# Side-chain substitutions in a nanobody directed at an MlaB component

A helical surface that mixes charged and nonpolar side chains poses a chemical problem: a binder must cover the nonpolar groups without stripping water from charges it cannot pair. The target here is the MlaB component of an Mla ABC-type transporter from Nocardioides, and the binder is a 126-residue nanobody. All structures and binding changes described are computational predictions, not observations.

Target sequence: MNHPAPADSLRIHHTAPGDLRVTGGVYEQEDLERLDFEVTGATEGFTRNVSLDLSDIDFLPSLAVGTLIALARRAERDGVAVTLTARAGTLAHRVLSVVGVPVGEPAGGTGDLVG

Starting nanobody: QVQLVESGGGLVQAGDSLRLSCAASGRTFDTNIAGWFRQALGKEREFVAVILLSSGSAYYTDSVKGRFTISRDNAKNTVYLQMNSLKPEDTAVYYCARGKLTYGGFVRQKDSYIYWGQGTQVTVSS

Here is the predicted structure of the unmutated complex.
Amino acid sequence: MNHPAPADSLRIHHTAPGDLRVTGGVYEQEDLERLDFEVTGATEGFTRNVSLDLSDIDFLPSLAVGTLIALARRAERDGVAVTLTARAGTLAHRVLSVVGVPVGEPAGGTGDLVG
Amino acid sequence: QVQLVESGGGLVQAGDSLRLSCAASGRTFDTNIAGWFRQALGKEREFVAVILLSSGSAYYTDSVKGRFTISRDNAKNTVYLQMNSLKPEDTAVYYCARGKLTYGGFVRQKDSYIYWGQGTQVTVSS
């Protein structure tokens, strides 16, 4: 988007083909719908790997984690990886670690992409 | 009862543009995605484009990226497909569909769509 999005809870940034970064949080049903829709779209019909960087998410409820796991499992059946990443010490890293979900290091894990 | 009615198909030359419309009648509150599929003679129906009706976010099959645009007018309960730079390989019956987002990434699959239109023929001659 070329202008500021309305003040909403979830933003999804396409930093490179297949590389997504999330800010805000999953507070409403529509946030969860957007997250699922955008990650699915980034796989290009489950033909392209996707990396989802959750390092800067403000709120990641269990339903959102479950949805992302389901997407990753669905992609795996087609030989496609949907990888959840978060920097150590972040909320997302802690949440994913506690529930036993593999969490990787973000690609290009510097602050020069989107903050 | 929900009915989807496509319009705007026809015979055009390669390089031309067409705009398809899909007007929904009846109550569509149980749907949050809309899509376009197409079926060429002797082939399976294939995904073309999908839009999330609430946000307007959309994505496309590779062969139409940059040429086709899906959009919606929620006030008119209508979804559009703008088709630019048409090619003979775009020749097909185009179907609009409305569905409910099923978590786990199934928006390209026909089974995610509840309501379907009758189809409109698009023929692109060289």
């Amino acid at each position: 988007m070329n202008h500021p999005a309305p003040a909403d809870s979830l933003r999804i940034h396409h930093t490179a083909p297949g590389d997504l970064r999330v800010t805000g949080g999953v507070y409403e049903q529509e946030d969860l719908e957007r997250l699922d829709f955008e990650v699915t779209g980034a796989t290009e019909g489950f033909t392209r790997n996707v990396s989802l960087d959750l390092s800067d998410i403000d709120f990641l409820p269990s339903l959102a984690v479950g949805t992302l796991i389901a997407l990753a499992r669905r992609a795996e059946r087609d030989g496609v990886a949907v990888t959840l990443t978060a920097r150590a010490g972040t909320l997302a890293h802690r949440v994913l670690s506690v529930v036993g979900v593999p969490v990787g290091e973000p690609a290009g894990g510097t602050g020069d992409l989107v903050g | 009862q929900v009915q989807l009615v496509e319009s705007g198909g026809g015979l055009v030359q390669a390089g031309d543009s067409l705009r398809l419309s899909c007007a929904a009648s009846g109550r569509t509150f149980d749907t949050n995605i809309a899509g376009w599929f197409r079926q060429a003679l002797g082939k399976e129906r294939e995904f073309v484009a999908v839009i999330l009706l609430s946000s307007g976010s959309a994505y496309y099959t590779d062969s139409v990226k940059g040429r086709f645009t899906i959009s919606r007018d929620n006030a008119k309960n209508t979804v559009y497909l703008q088709m630019n730079s048409l090619k003979p390989e775009d020749t097909a019956v185009y179907y609009c569909a409305r569905g409910k987002l099923t978590y786990g990434g199934f928006v390209r699959q026909k089974d995610s769509y509840i309501y379907w239109g009758q189809g409109t023929q698009v023929t692109v001659s060289s």

Numbering is sequential along each chain and follows no antibody scheme. Initially, the binder's CDR2 loop lies against the target helix bearing Glu33, Arg34, Phe37 and Glu38, while CDR3 reaches across to target Thr67 and Arg74. Each design is made from, and compared with, the current lead.

## 1. Positions 59 and 106

Versus the starting nanobody, changing tyrosine 59 to histidine and phenylalanine 106 to lysine is predicted to improve binding. In CDR2, His59 keeps the tyrosine's packing against target Phe37 and Gly41 and adds a hydrogen bond to the Phe37 backbone. In CDR3, Phe106 rests on target Arg74, whereas Lys106 finds no stable partner. The new hydrogen bond is a plausible cause, although the pair cannot be separated here. Both substitutions are carried forward.

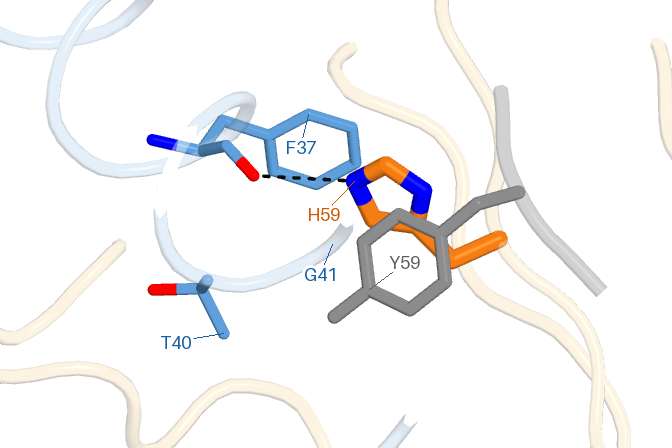
Tyrosine 59 to histidine beside target Phe37, Thr40 and Gly41, with the old side chain gray, the new one orange and target residues blue. Only one of the repeated predictions is pictured each time, with dashes for its possible hydrogen bonds; the text goes by what most predictions agree on, which may be fewer bonds.

## 2. Position 103

Substituting tyrosine 103 to leucine in CDR3 increases predicted affinity. Tyr103 lies against target Leu32, Glu33, Asp36 and Thr67; Leu103 keeps Thr67 and turns to Ala70 and Leu71, a nonpolar patch that probably suits an aliphatic side chain. Among other shifts, the backbone of binder Gly104 gains a hydrogen bond to target Arg74. This design becomes the current lead.

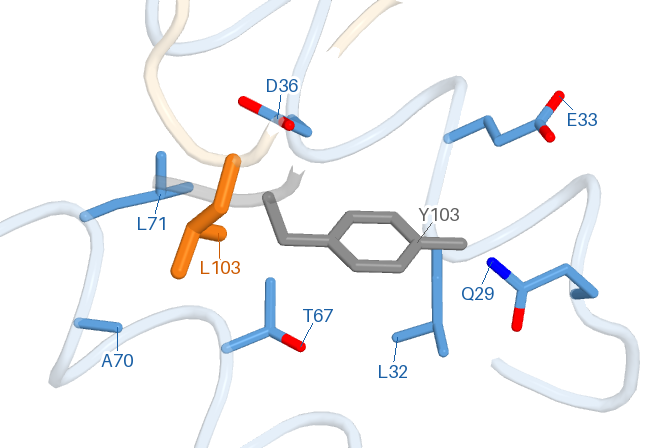
Tyrosine 103 to leucine among target Leu32, Glu33, Asp36, Thr67, Ala70 and Leu71.

## 3. Positions 31 and 55

Computed binding is essentially unchanged after threonine 31 to arginine and serine 55 to valine. In CDR1, Arg31 reaches target Glu33, which the threonine does not, but forms no salt bridge. In CDR2, Ser55 only grazes target Arg34, while Val55 lies against both Glu30 and Arg34. Binder Leu52 loses its own contact with Arg34, so gains and losses may cancel. Neither substitution is kept.

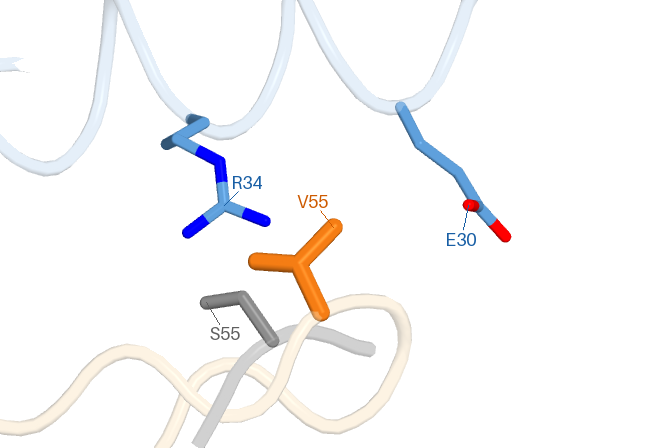
Serine 55 to valine beside target Glu30 and Arg34.

## 4. Positions 59 and 103

Carrying histidine 59 to tyrosine and leucine 103 to phenylalanine, the nanobody is expected to bind more weakly than the current lead. Tyr59 retains the packing but lacks the hydrogen bond to the target Phe37 backbone. Phe103 touches target Thr67 and Ala70 but loses Leu71. Either loss could contribute, and the lead stands.

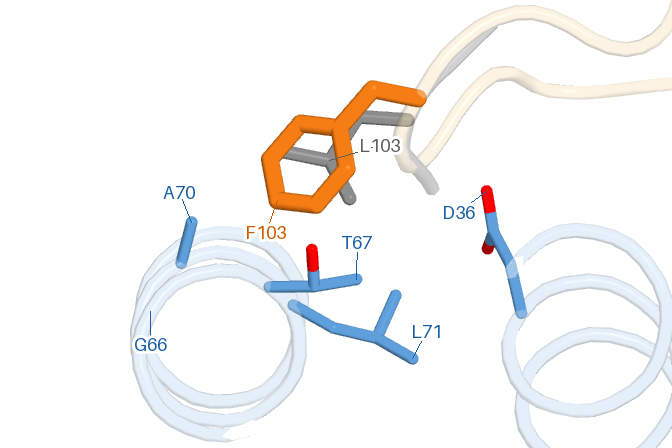
Leucine 103 to phenylalanine near target Thr67, Ala70 and Leu71.

## 5. Positions 50 and 59

According to the prediction, the variant with valine 50 to tyrosine and histidine 59 to glutamate binds far worse than the current lead. Both original CDR2 residues contact target Phe37, but the variant cannot be placed reliably, so its contacts are unknown. Tyrosine may crowd Phe37, or glutamate may be repelled by target Glu38. Both are discarded.

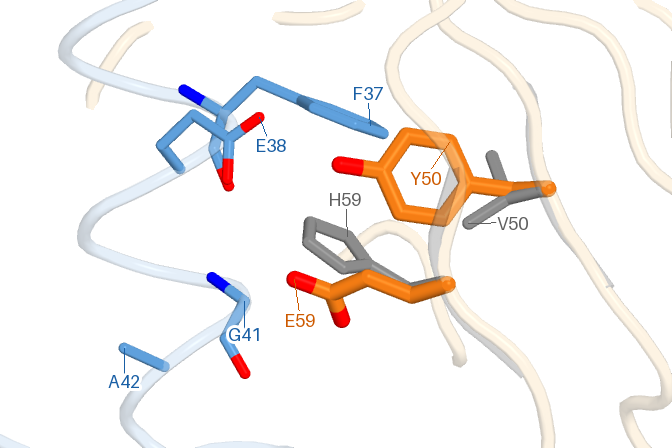
Valine 50 to tyrosine and histidine 59 to glutamate, laid onto the earlier pose beside target Phe37, Glu38, Gly41 and Ala42.

## 6. Position 52

With leucine 52 to tyrosine in CDR2, predicted affinity sinks far below that of the current lead. Tyr52 keeps the leucine's contacts with target Glu33, Arg34 and Phe37, reaches Glu30 and hydrogen-bonds to Glu33. However, CDR3 loses contacts with target Ala70, Arg74 and Phe46. The larger ring may tilt the binder, trading a local gain for distant losses. Leu52 stays.

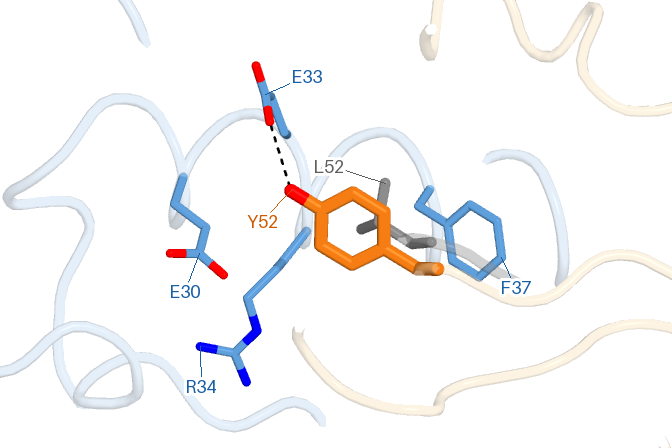
Leucine 52 to tyrosine among target Glu30, Glu33, Arg34 and Phe37.

## 7. Positions 57 and 106

Versus the current lead, serine 57 to phenylalanine with lysine 106 to glutamate binds worse in the model. Phe57, in CDR2, adds packing on target Arg34 but cannot make the serine's hydrogen bond to Glu38. Lys106 by now pairs with target Asp78; Glu106 pairs with Arg74 instead and sits near the like charge of Asp78. Binder Leu103 also loses target Leu71, and Gly104 its bond to Arg74. The cost cannot be assigned to one substitution, and neither is kept.

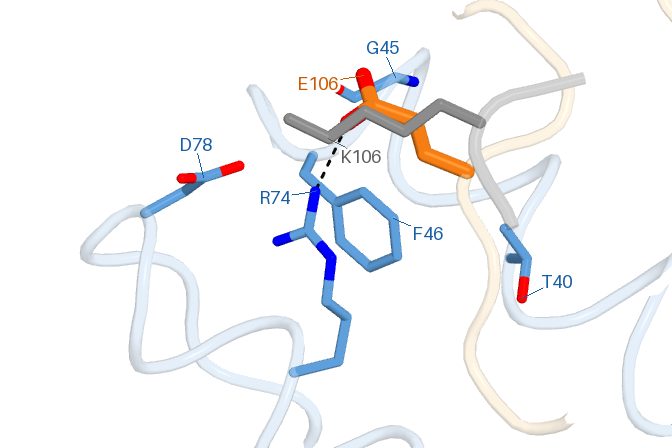
Lysine 106 to glutamate near target Phe46, Arg74 and Asp78.

## 8. Position 108

Substituting arginine 108 to asparagine in CDR3 leaves predicted affinity about the same. Arg108 forms a salt bridge with target Glu44, whereas the shorter, neutral asparagine only brushes Glu44 and Gly45. The ion pair appears to contribute little in this setting, perhaps because water competes for it. The lead retains arginine.

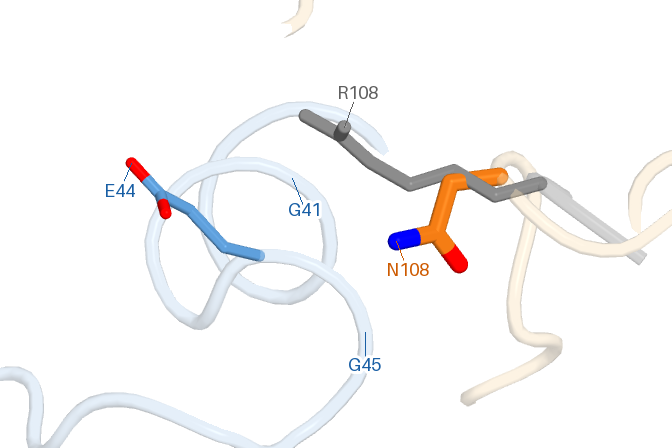
Arginine 108 to asparagine beside target Gly41, Glu44 and Gly45.

## 9. Position 107

Computed binding improves after valine 107 to phenylalanine in CDR3. Valine scarcely reaches target Phe37, while the ring lies against Phe37, Thr40 and Gly41. Glycine leaves an open patch on the helix, which a flat aromatic group is likely to cover well. This design becomes the current lead.

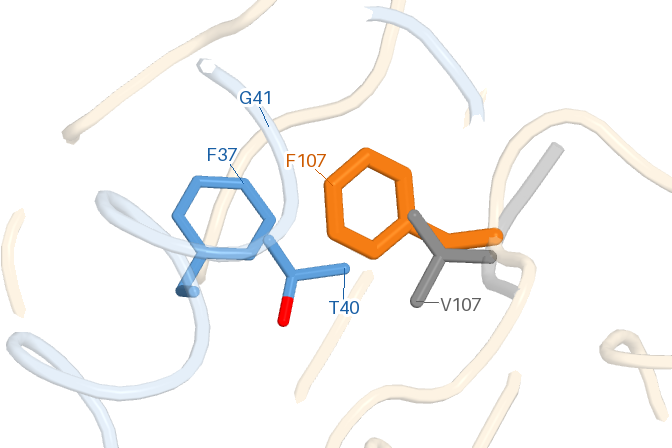
Valine 107 to phenylalanine against target Phe37, Thr40 and Gly41.

## 10. Position 108

Carrying arginine 108 to asparagine, now alongside Phe107, the nanobody is predicted to be a weaker binder than the current lead. Here Arg108 both packs against target Glu44 and pairs with its charge; asparagine keeps only a glancing contact with Gly45. Phe107 may seat the loop so that the arginine matters more than in design 8. Arg108 stays.

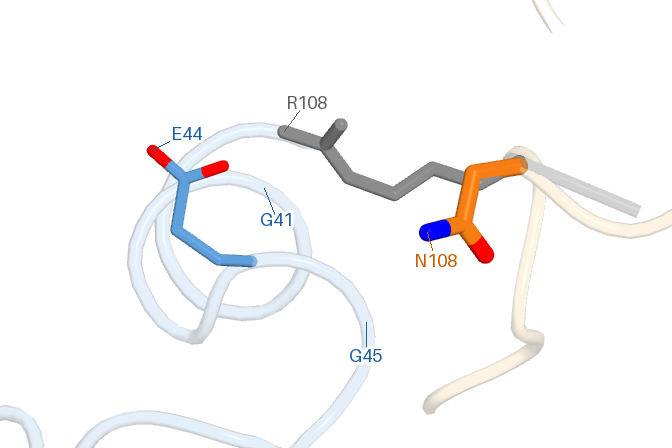
Arginine 108 to asparagine in the Phe107 background, near target Gly41, Glu44 and Gly45.

## 11. Position 103

According to the prediction, leucine 103 to phenylalanine alone binds worse than the current lead. As in design 4, the ring contacts target Thr67 and Ala70 but misses Leu71. Binder Gly104 also loses its bond to target Arg74, and His59 its packing on Glu38. Together with design 2, this suggests that branched leucine fits where aromatic rings do not. It is retained.

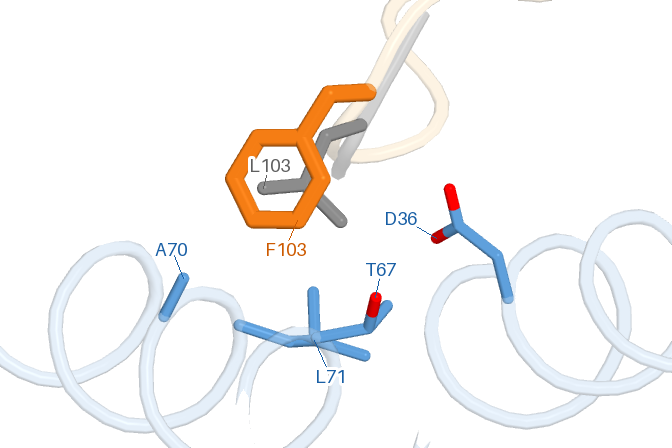
Leucine 103 to phenylalanine beside target Asp36, Thr67, Ala70 and Leu71.

## 12. Positions 31 and 106

With threonine 31 to arginine and lysine 106 to asparagine, predicted affinity rises above that of the current lead. Unlike threonine, Arg31 contacts target Glu33, this time forming a salt bridge, while binder Asn32 loses its hydrogen bond to that glutamate. Asn106 gives up the lysine's pairing with target Asp78 but escapes the like charge of Arg74, stays against Phe46 and hydrogen-bonds to the Gly45 backbone. Either substitution may help, and both enter the lead.

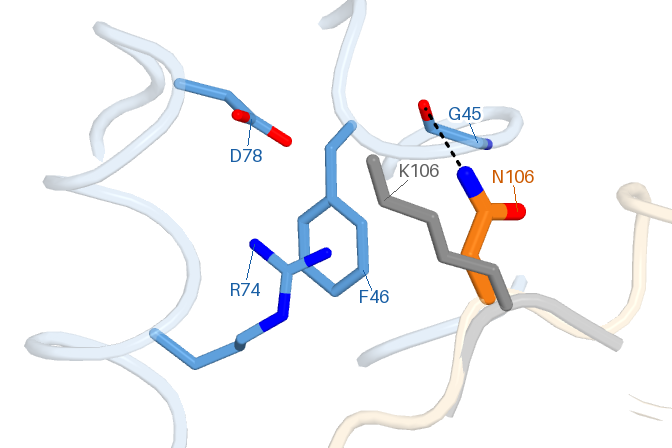
Lysine 106 to asparagine among target Gly45, Phe46, Arg74 and Asp78.

## 13. Position 51

Versus the current lead, isoleucine 51 to tryptophan is predicted to bind far worse. Ile51 makes only marginal contact with target Phe37, and the variant yields no dependable binding geometry. Contacts therefore do not explain the result, though the bulky indole may distort CDR2. Isoleucine stays.

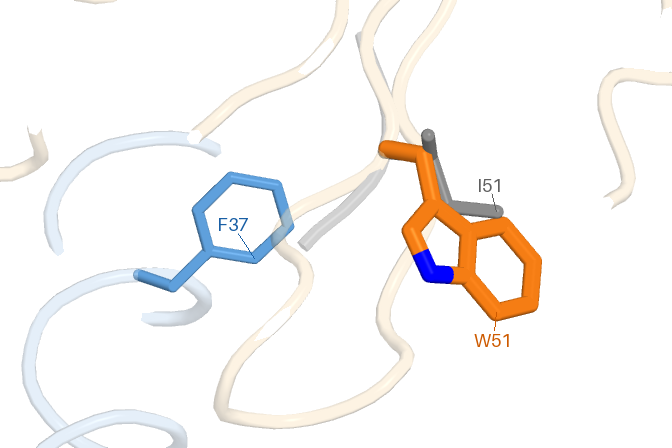
Isoleucine 51 to tryptophan, laid onto the earlier pose near target Phe37.

## 14. Positions 31 and 59

Reverting arginine 31 to threonine and histidine 59 to tyrosine decreases predicted affinity. The salt bridge to target Glu33 disappears, although binder Asn32 regains its hydrogen bond there. Tyr59 makes new hydrogen bonds to target His14 and Glu38 but lacks the one to the Phe37 backbone. The new bonds apparently do not offset the combined losses, and the lead stands.

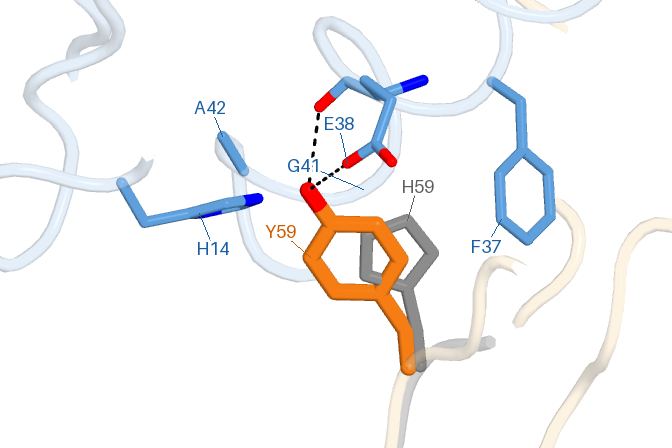
Histidine 59 to tyrosine among target His14, Phe37, Glu38, Gly41 and Ala42.

## 15. Position 104

Computed binding is reduced after glycine 104 to phenylalanine in CDR3. The glycine backbone hydrogen-bonds to target Asp36 and Arg74; Phe104 keeps only the Asp36 bond. Its ring covers target Thr67, Ala70, Leu71 and Arg74, but binder Leu103 loses Ala70 and Leu71. The ring seems to displace a well-fitted neighbor, and glycine is retained.

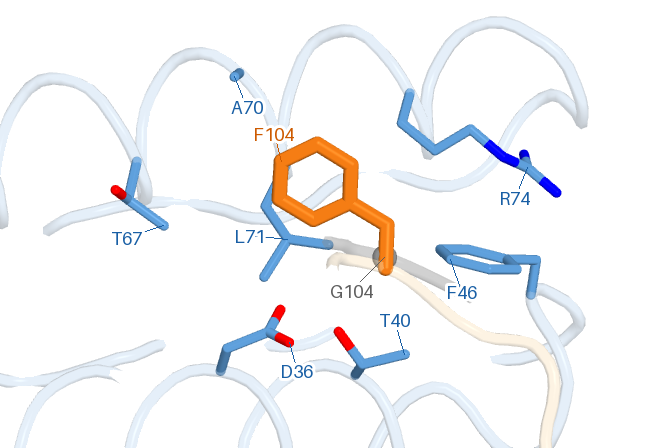
Glycine 104 to phenylalanine near target Asp36, Thr67, Ala70, Leu71 and Arg74.

## 16. Position 101

Carrying leucine 101 to phenylalanine in CDR3, the nanobody is expected to bind more weakly than the current lead. Leucine rests on target Glu33, whereas the ring shifts to Asp36, Phe37 and Thr40. The contacts offer no clear explanation, although covering the Asp36 carboxylate could be costly. Leu101 stays.

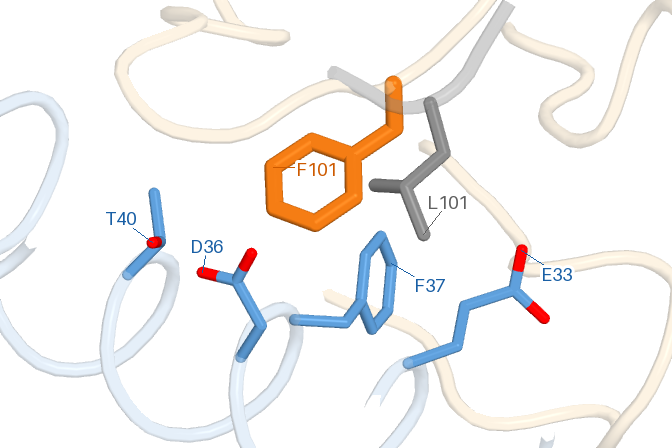
Leucine 101 to phenylalanine beside target Glu33, Asp36, Phe37 and Thr40.

## 17. Position 59

According to the prediction, histidine 59 to tyrosine alone binds worse than the current lead. Tyrosine reaches target His14 and hydrogen-bonds to both the side chain and backbone of Glu38, yet again lacks the bond to the Phe37 backbone. This isolates the preference for histidine, which is kept, and suggests that a bond's placement matters more than the number of bonds.

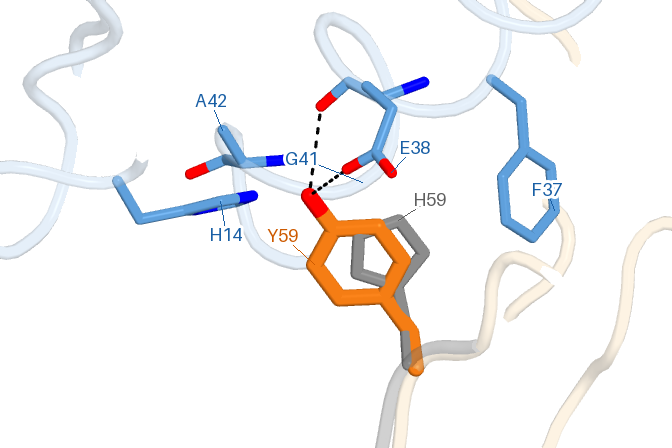
Histidine 59 to tyrosine as a single substitution, beside target His14, Phe37, Glu38 and Gly41.

## 18. Position 54

With serine 54 to glycine in CDR2, predicted affinity stays about level with the current lead. Serine touches target Glu30 and glycine has no lasting contact, so this interaction appears dispensable. The lead is unchanged.

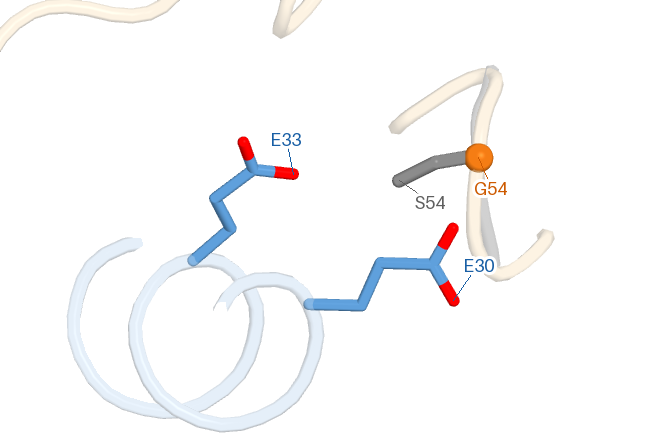
Serine 54 to glycine near target Glu30 and Glu33.

## The final lead and what the target favors

Design 12 is the best overall, with a confidently modelled interface and far better predicted binding than the starting nanobody. It carries Arg31, His59, Leu103, Asn106 and Phe107.

Final sequence: QVQLVESGGGLVQAGDSLRLSCAASGRTFDRNIAGWFRQALGKEREFVAVILLSSGSAHYTDSVKGRFTISRDNAKNTVYLQMNSLKPEDTAVYYCARGKLTLGGNFRQKDSYIYWGQGTQVTVSS

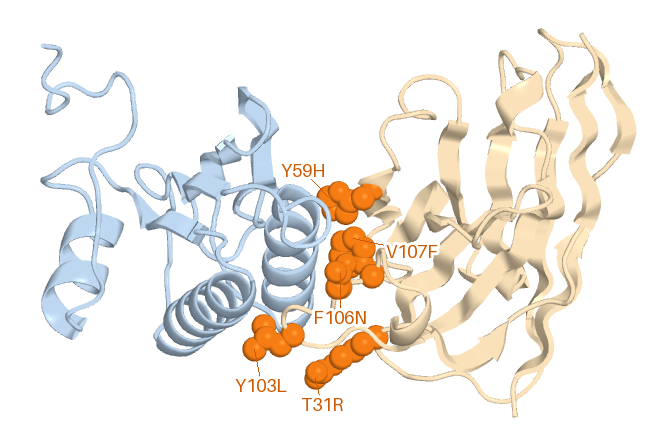
The final complex, with the target pale blue, the binder pale orange and side chains that differ from the start as orange spheres.

The predictions favor a close fit around target Phe37, supplied by binder Ile33, Val50, Leu52, Ser57, His59 and Phe107. Position 107 benefits from an aromatic ring, while position 59 prefers histidine, which bonds to the target backbone. Target Ala70 and Leu71 favor leucine at binder position 103, followed by a glycine whose backbone engages target Asp36 and Arg74.

Around this core, the favored design pairs binder Arg108 with target Glu44, a contact that matters once Phe107 is present. It also sets Arg31 against target Glu33, Ser57 against Glu38 and neutral Asn106 against the Gly45 backbone, although none of these three is tested alone.

The predictions disfavor aromatic replacements at binder positions 101, 103 and 104, and especially tryptophan at 51, tyrosine at 52 and the combination of Tyr50 with Glu59. Added bulk is favored where it covers open surface, and disfavored where it displaces contacts that the binder already makes.